Researcher: A tryptophan lies amid histidine, methionine and several basic side chains at this site on a bacterial DUF1810 domain-containing protein.

The target sequence is: MSLRRFIEAQEGVYPIALTELRSGRKTRHWIWFVFPQLLGLGRSEMSRRYALTGPAEARAYLADPLLGARLHESTRAMLSHRGVPAAEILGRPDDRKFHACVTLFRHVSAPESEDDFLFSDALDTFFDGRDHPATVARL

The starting minibinder, 63 residues long, is: MSEEERERRYEERVAEARRAAREALRRGLPLEEAKEIFRQIMAGDDDDDDIEESLSEFLHDLE

The two are predicted to dock like this:
Amino acid sequence: MSLRRFIEAQEGVYPIALTELRSGRKTRHWIWFVFPQLLGLGRSEMSRRYALTGPAEARAYLADPLLGARLHESTRAMLSHRGVPAAEILGRPDDRKFHACVTLFRHVSAPESEDDFLFSDALDTFFDGRDHPATVARL
Amino acid sequence: MSEEERERRYEERVAEARRAAREALRRGLPLEEAKEIFRQIMAGDDDDDDIEESLSEFLHDLE
């Protein structure tokens, strides 16, 4: 599957998602294609459709000028709420999807890059610096 | 029971939950009540994360 599925899903929806993230409260349902995770973690049709197949696709996602910039921007929007649990911002189980997402993208980030620092900061801020175990098991 | 059979049973329960929740909304019940009907049909063998994920997909379809 091509990365185009993410661009198409985000069309018209991403500005709404970003507004909700900046406000600190997710109310609509967009997690699958804004904070994608590895294949095999979710059972639903949306989870499978917007799953990343492995580190190579995650690198391609991060390298995409639109998707990479949006992932960076949406992660920074989450980080603007330091001290607020991810579950209060995103609800369950979407907080766990965010955990899986930032774990994956830190793993594929170049060491000491801006992206490495960003995703490490998200893990530190929201997850006590812990990787998402099921994601690590699939790498 | 095979993994494929387990997935089929999950999908069948999701389909039933979606139908009942949609009918509740068509009857004019509040959204929160439709969500609870969805959850009750999914209750049993499915864990809470799987229930909430499938509910989120249903709600996404409602826009």

How do they meet?

Modeller: The binder's third helix lies against the target's Trp32, His29 and Met46, while its acidic side chains pair with the target's Arg43, Arg96 and Lys97. The first helix reaches the target's Arg43 and Arg48. Every structure and outcome here is a computed prediction, untested by experiment.

Researcher: Tell me if alanine in place of the binder's Asp45 compromises binding.

Modeller: It doesn't; predicted binding strengthens, and this variant becomes the incumbent, the design to beat. Neither side chain at this loop position holds a steady target contact. Elsewhere, salt bridges to the target's Arg43 and Arg48 and a hydrogen bond to its Ser44 drop out, so the contacts don't explain the gain.

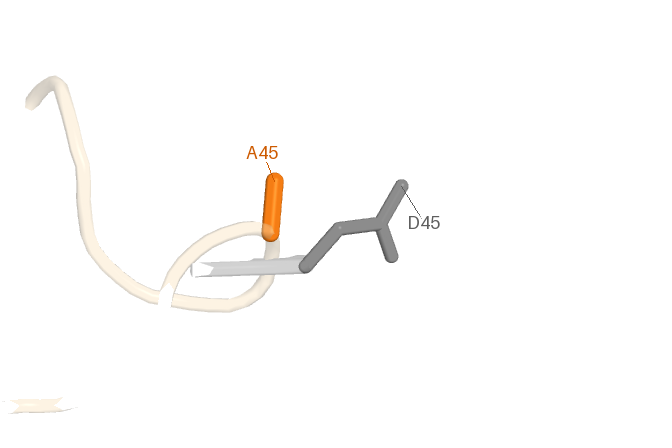
Alanine in place of Asp45, with the old side chain gray and the new one orange; target residues, blue in close-ups, are too distant to appear here. Each close-up shows one of several predicted models, with close polar atoms joined by dashes; a bond that most other predictions lack is treated as absent in the text.

Researcher: Explain whether the variant with tyrosine in place of His60 gains or loses affinity compared with the incumbent.

Modeller: It loses predicted affinity. On the third helix, histidine rests against the target's Trp32, Phe33 and Met46 and hydrogen-bonds to the backbone of its His29. Tyrosine keeps the packing but lacks that bond, which suggests an aromatic ring alone is insufficient.

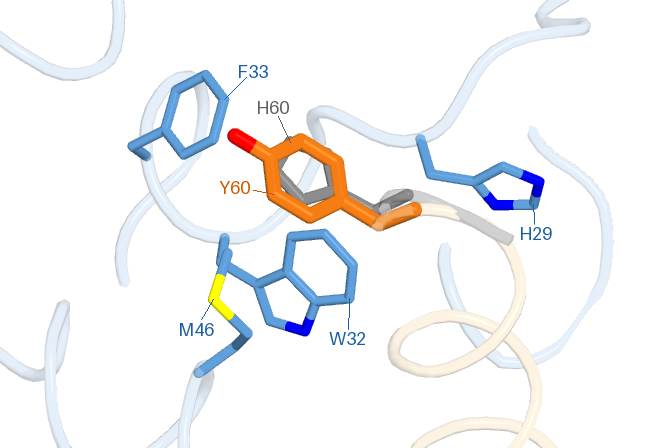
Tyrosine in place of His60, with the target's His29, Trp32, Phe33 and Met46.

Researcher: If arginine were put in place of Glu57, would binding suffer?

Modeller: Yes, modelled binding would suffer badly. This third-helix glutamate touches the target's Glu45 and Met46 and accepts a hydrogen bond from the latter's backbone. The arginine variant has no reliable placement; a long, positive side chain probably fits poorly on this largely basic surface.

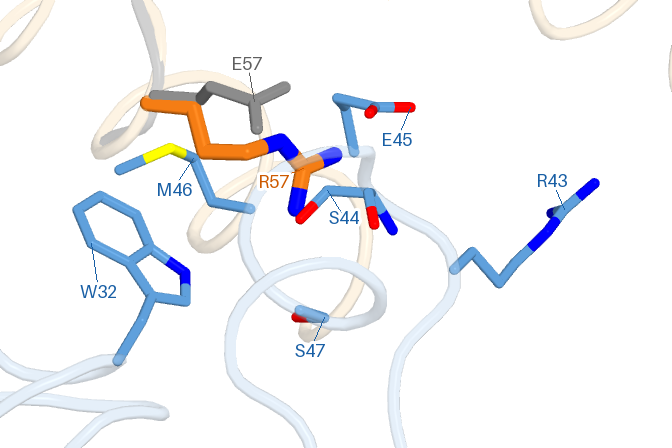
Arginine in place of Glu57, laid onto the earlier design's pose, near the target's Trp32, Ser44, Glu45 and Met46.

Researcher: Tell me if alanine in place of Leu59 compromises binding.

Modeller: Yes, predicted binding is compromised. Both residues touch the target's His29 from late in the third helix, but alanine presumably covers less of the ring. The binder's Glu57 regains its hydrogen bond to the target's Ser44, apparently without making up the difference.

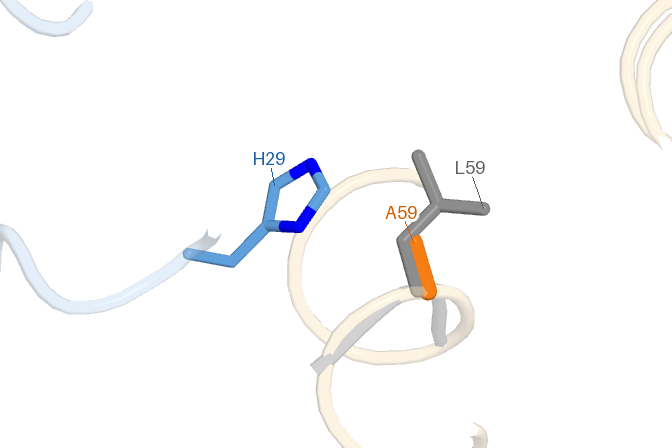
Alanine in place of Leu59, beside the target's His29.

Researcher: Does valine in place of His60 gain or lose affinity?

Modeller: It loses a great deal of computed affinity, and the bound arrangement becomes uncertain. Valine's side chain can supply neither histidine's hydrogen bond to the target's His29 backbone nor a ring against its Trp32 and Phe33, which may be why it fares worse than tyrosine.

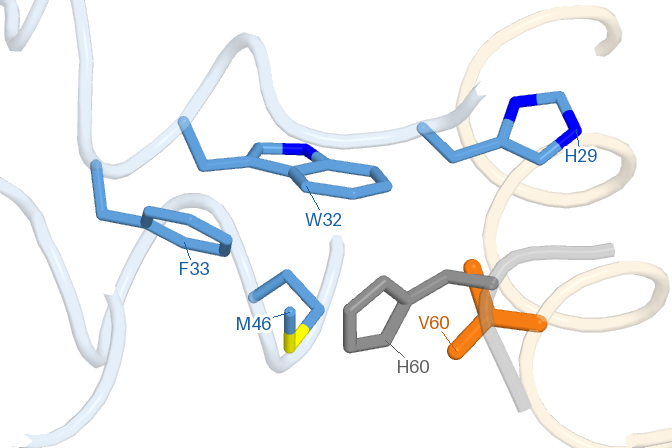
Valine in place of His60, with the target's His29, Trp32, Phe33 and Met46.

Researcher: With valine in place of Leu59, would binding suffer?

Modeller: Yes, severely, in the prediction. Leucine leans on the target's His29, whereas the valine variant cannot be positioned with confidence. Since the smaller alanine does less harm, size alone is no explanation; valine's branching next to the backbone may suit the helix poorly.

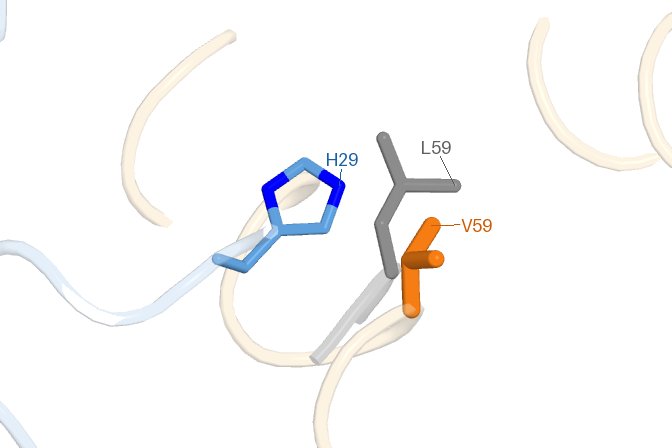
Valine in place of Leu59, beside the target's His29.

Researcher: Tell me if binding is compromised by aspartate in place of Glu53, aspartate in place of Ser56 and alanine in place of Glu57, all together.

Modeller: It isn't; predicted binding strengthens, and all three third-helix changes join Ala45 in the incumbent. Asp53 keeps glutamate's salt bridge to the target's Lys97 and hydrogen bonds to its Ser44 and Ser47, adding bonds to its Trp32 and Ser44 backbone. Ala57 gives up a backbone hydrogen bond but still touches the target's Met46. Asp56, like serine, meets the target's His29 and Trp32, but brings negative charge near its Asp94. No single change can take the credit.

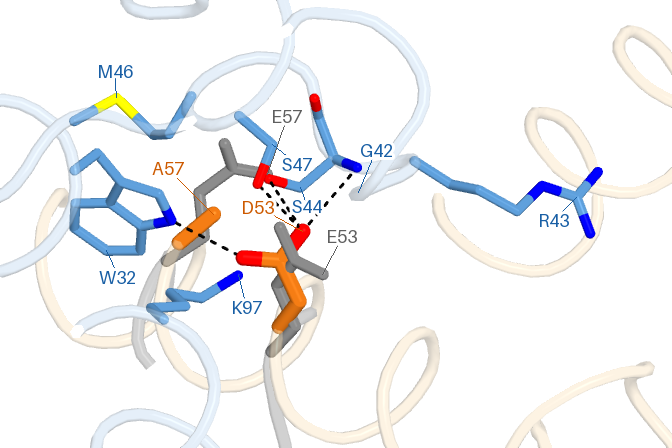
Aspartate in place of Glu53 and alanine in place of Glu57, with the target's Trp32, Ser44, Met46, Ser47 and Lys97.

Researcher: Explain whether affinity rises or falls with glutamate in place of Tyr10, glutamate in place of Asp53 and leucine in place of His60.

Modeller: Predicted affinity falls sharply, leaving no dependable complex. The variant removes a first-helix ring lying against the target's Arg43, lengthens the acid that bonds to its Trp32, and discards the histidine that bonds to its His29 backbone. Any of these could contribute.

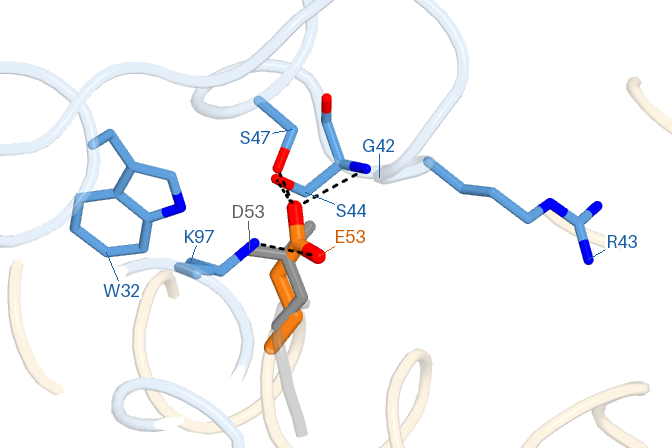
Glutamate in place of Asp53, with the target's Trp32, Ser44, Ser47 and Lys97.

Researcher: If glutamine were put in place of Glu63, would binding suffer?

Modeller: Yes, it is expected to suffer. The binder's terminal glutamate lies against the target's Arg28 and His29, hydrogen-bonding to that histidine's side chain and backbone. Glutamine only grazes the histidine, and the binder's Asp56 loses contact with it. Negative charge may help hold this end beside the arginine.

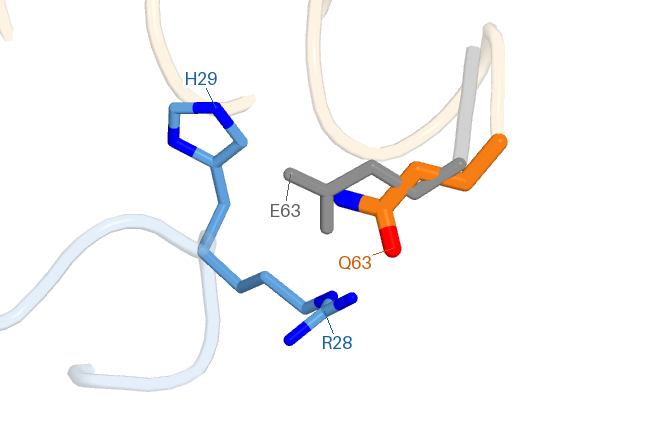
Glutamine in place of Glu63, with the target's Arg28 and His29.

Researcher: Tell me if valine in place of Glu7, aspartate in place of Glu11 and glutamine in place of Asp53 compromise binding.

Modeller: Yes, modelled binding is heavily compromised, with no trustworthy placement. In the incumbent, the two first-helix glutamates pair with the target's Arg43 and Arg48, and Asp53 with the target's Lys97. Removing two charges and shortening the remaining acid plausibly weakens those pairings, though the effects can't be separated.

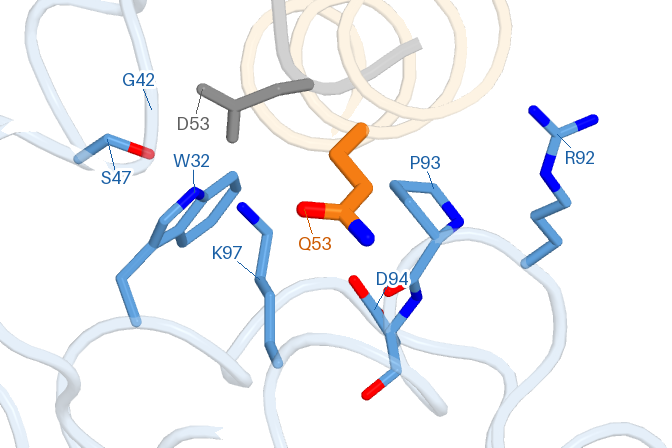
Glutamine in place of Asp53, laid onto the earlier design's pose, near the target's Trp32, Ser47, Asp94 and Lys97.

Researcher: Does serine in place of Asp53, alone, gain or lose affinity?

Modeller: It loses much of its predicted affinity, and its contacts are uncertain. Serine can hydrogen-bond, but it is neutral and probably too short to link the target's Trp32, Ser44, Ser47 and Lys97 as aspartate does. Here the loss belongs to this position alone.

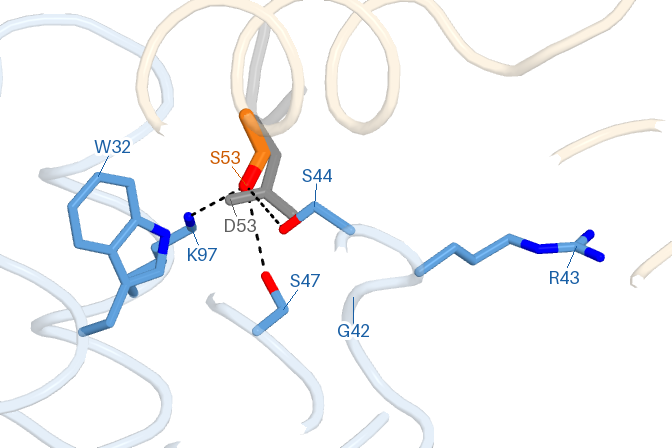
Serine in place of Asp53, with the target's Trp32, Ser44, Ser47 and Lys97.

Researcher: Would binding suffer with tryptophan in place of Asp53?

Modeller: Yes, computed binding would suffer greatly, and no convincing fit emerges. A bulky indole likely crowds the polar niche beside the target's Ser44 and Ser47, and it cannot replace the salt bridge to the target's Lys97.

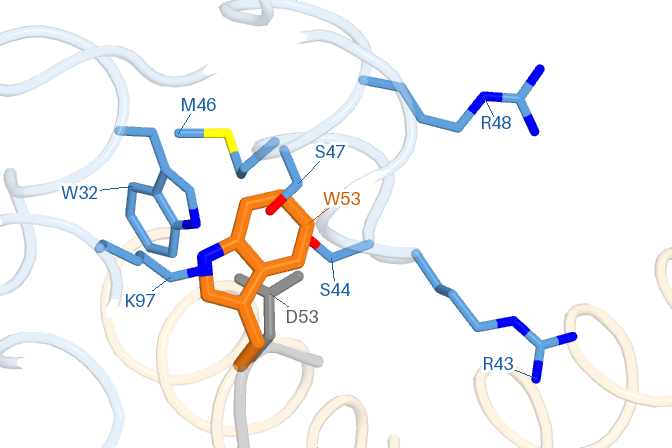
Tryptophan in place of Asp53, laid onto the earlier design's pose, near the target's Trp32, Ser44, Ser47 and Lys97.

Researcher: Tell me if serine in place of Asp56 compromises binding.

Modeller: It doesn't; predicted binding strengthens, and the restored serine enters the incumbent. It keeps contact with the target's His29 and Trp32 while probably relieving repulsion from its Asp94. The binder's Tyr10 gains a hydrogen bond to the target's Ser44 backbone and the binder's Ala57 reaches the tryptophan, although the binder's Arg13 now approaches the like-charged target Arg43. The earlier triple change therefore seems to succeed despite Asp56.

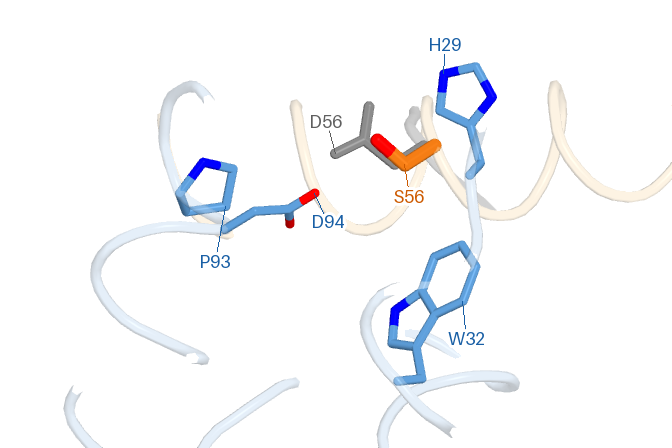
Serine in place of Asp56, with the target's His29, Trp32, Pro93 and Asp94.

Researcher: Explain whether isoleucine in place of Ala57 gains or loses affinity.

Modeller: It loses predicted affinity by a wide margin. Both residues touch the target's Trp32 and Met46, but with isoleucine the binder's Tyr10 and Asp53 lose their bonds to the target's Ser44 backbone, and the binder's His60 leaves the methionine. Branched bulk may wedge the surfaces apart where flexible glutamate can adapt.

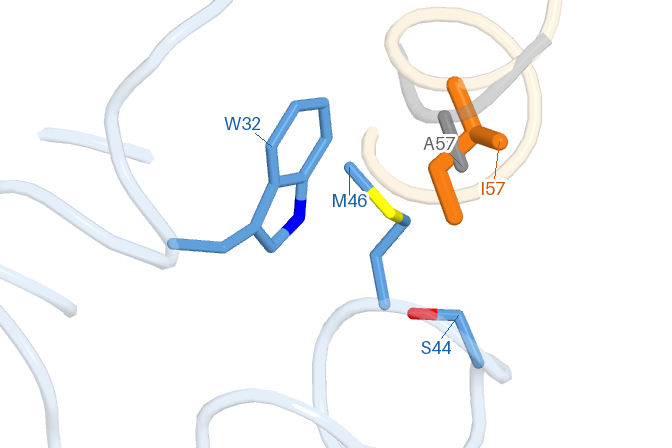
Isoleucine in place of Ala57, with the target's Trp32, Ser44 and Met46.

Researcher: With tyrosine in place of Glu11, glutamate in place of Asp48 and leucine in place of Asp53, would binding suffer?

Modeller: Yes, modelled binding would fall steeply, with the binder's position unresolved. Tyrosine cannot keep the salt bridge to the target's Arg48, nor leucine the polar network around its Lys97; the binder's Asp48, on the third helix, has no steady contact to lose. The single changes at position 53 make leucine a suspect, without isolating it.

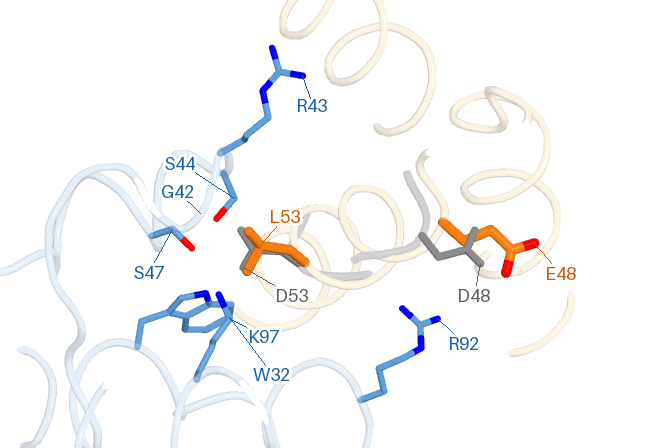
Leucine in place of Asp53 and glutamate in place of Asp48, laid onto the earlier design's pose, near the target's Trp32, Ser44, Arg92 and Lys97.

Researcher: Tell me if glycine in place of Ala57 compromises binding.

Modeller: No, predicted binding is about the same, and the incumbent keeps alanine. Glycine only brushes the target's Trp32 and Met46, and the bonds to its Ser44 backbone go. Meanwhile the binder's Asp53 settles against the target's Trp32 and Lys97, perhaps compensating, though it also nears the target's Asp94.

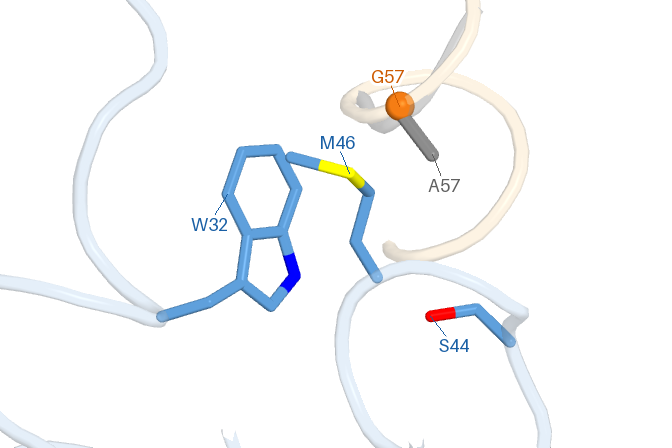
Glycine in place of Ala57, with the target's Trp32, Ser44 and Met46.

Researcher: Does leucine in place of Asp50 gain or lose affinity?

Modeller: It loses computed affinity. Early in the third helix, aspartate rests against the target's Arg43. Leucine touches both that residue and the target's Gly42, but the binder's Tyr10 loses its hydrogen bond and its Ser56 leaves the target's His29. An acid probably complements the arginine better than a hydrocarbon does.

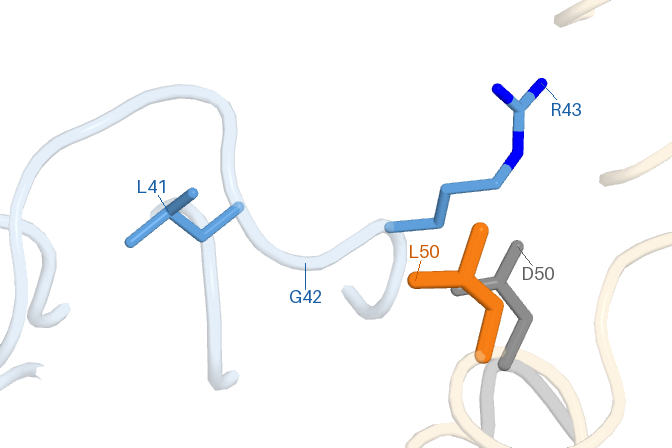
Leucine in place of Asp50, with the target's Leu41, Gly42 and Arg43.

Researcher: Which design ranks best overall?

Modeller: The one with alanine in place of Asp45, aspartate in place of Glu53 and alanine in place of Glu57, retaining the original Ser56. Its predicted binding is far better than the start's, and its interface is modelled with confidence.

Its sequence is: MSEEERERRYEERVAEARRAAREALRRGLPLEEAKEIFRQIMAGADDDDDIEDSLSAFLHDLE

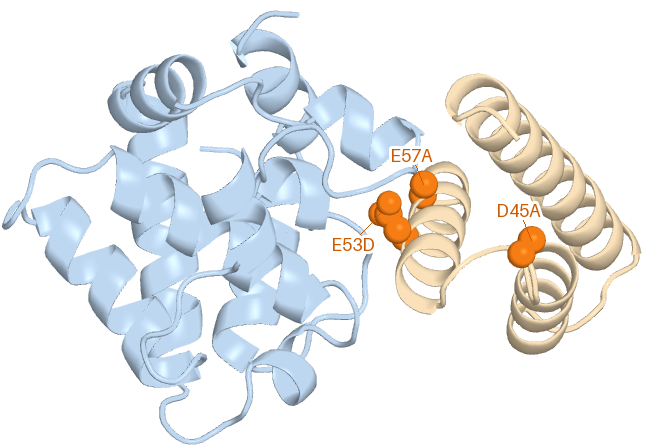
The whole final complex, with the target pale blue, the binder pale orange and side chains that differ from the start as orange spheres.

Researcher: What does this target want from a binder?

Modeller: The predictions favor a helix with aspartate at position 53, linking the target's Trp32, Ser44, Ser47 and Lys97, and histidine at 60, combining ring packing with a backbone hydrogen bond. They favor the binder's Leu59 and Glu63 against the target's His29, neutral serine at 56, and alanine or glycine at 57. Around this core, the binder's Tyr10 and acids at 7, 11, 46, 49 and 50 meet the target's arginines, though only Asp50 is examined alone.

They disfavor neutral replacements at 53, negative charge at 56, arginine or isoleucine at 57, and shorter side chains at 59, especially valine. Even on this basic surface, acids appear to help only where they meet a suitable partner.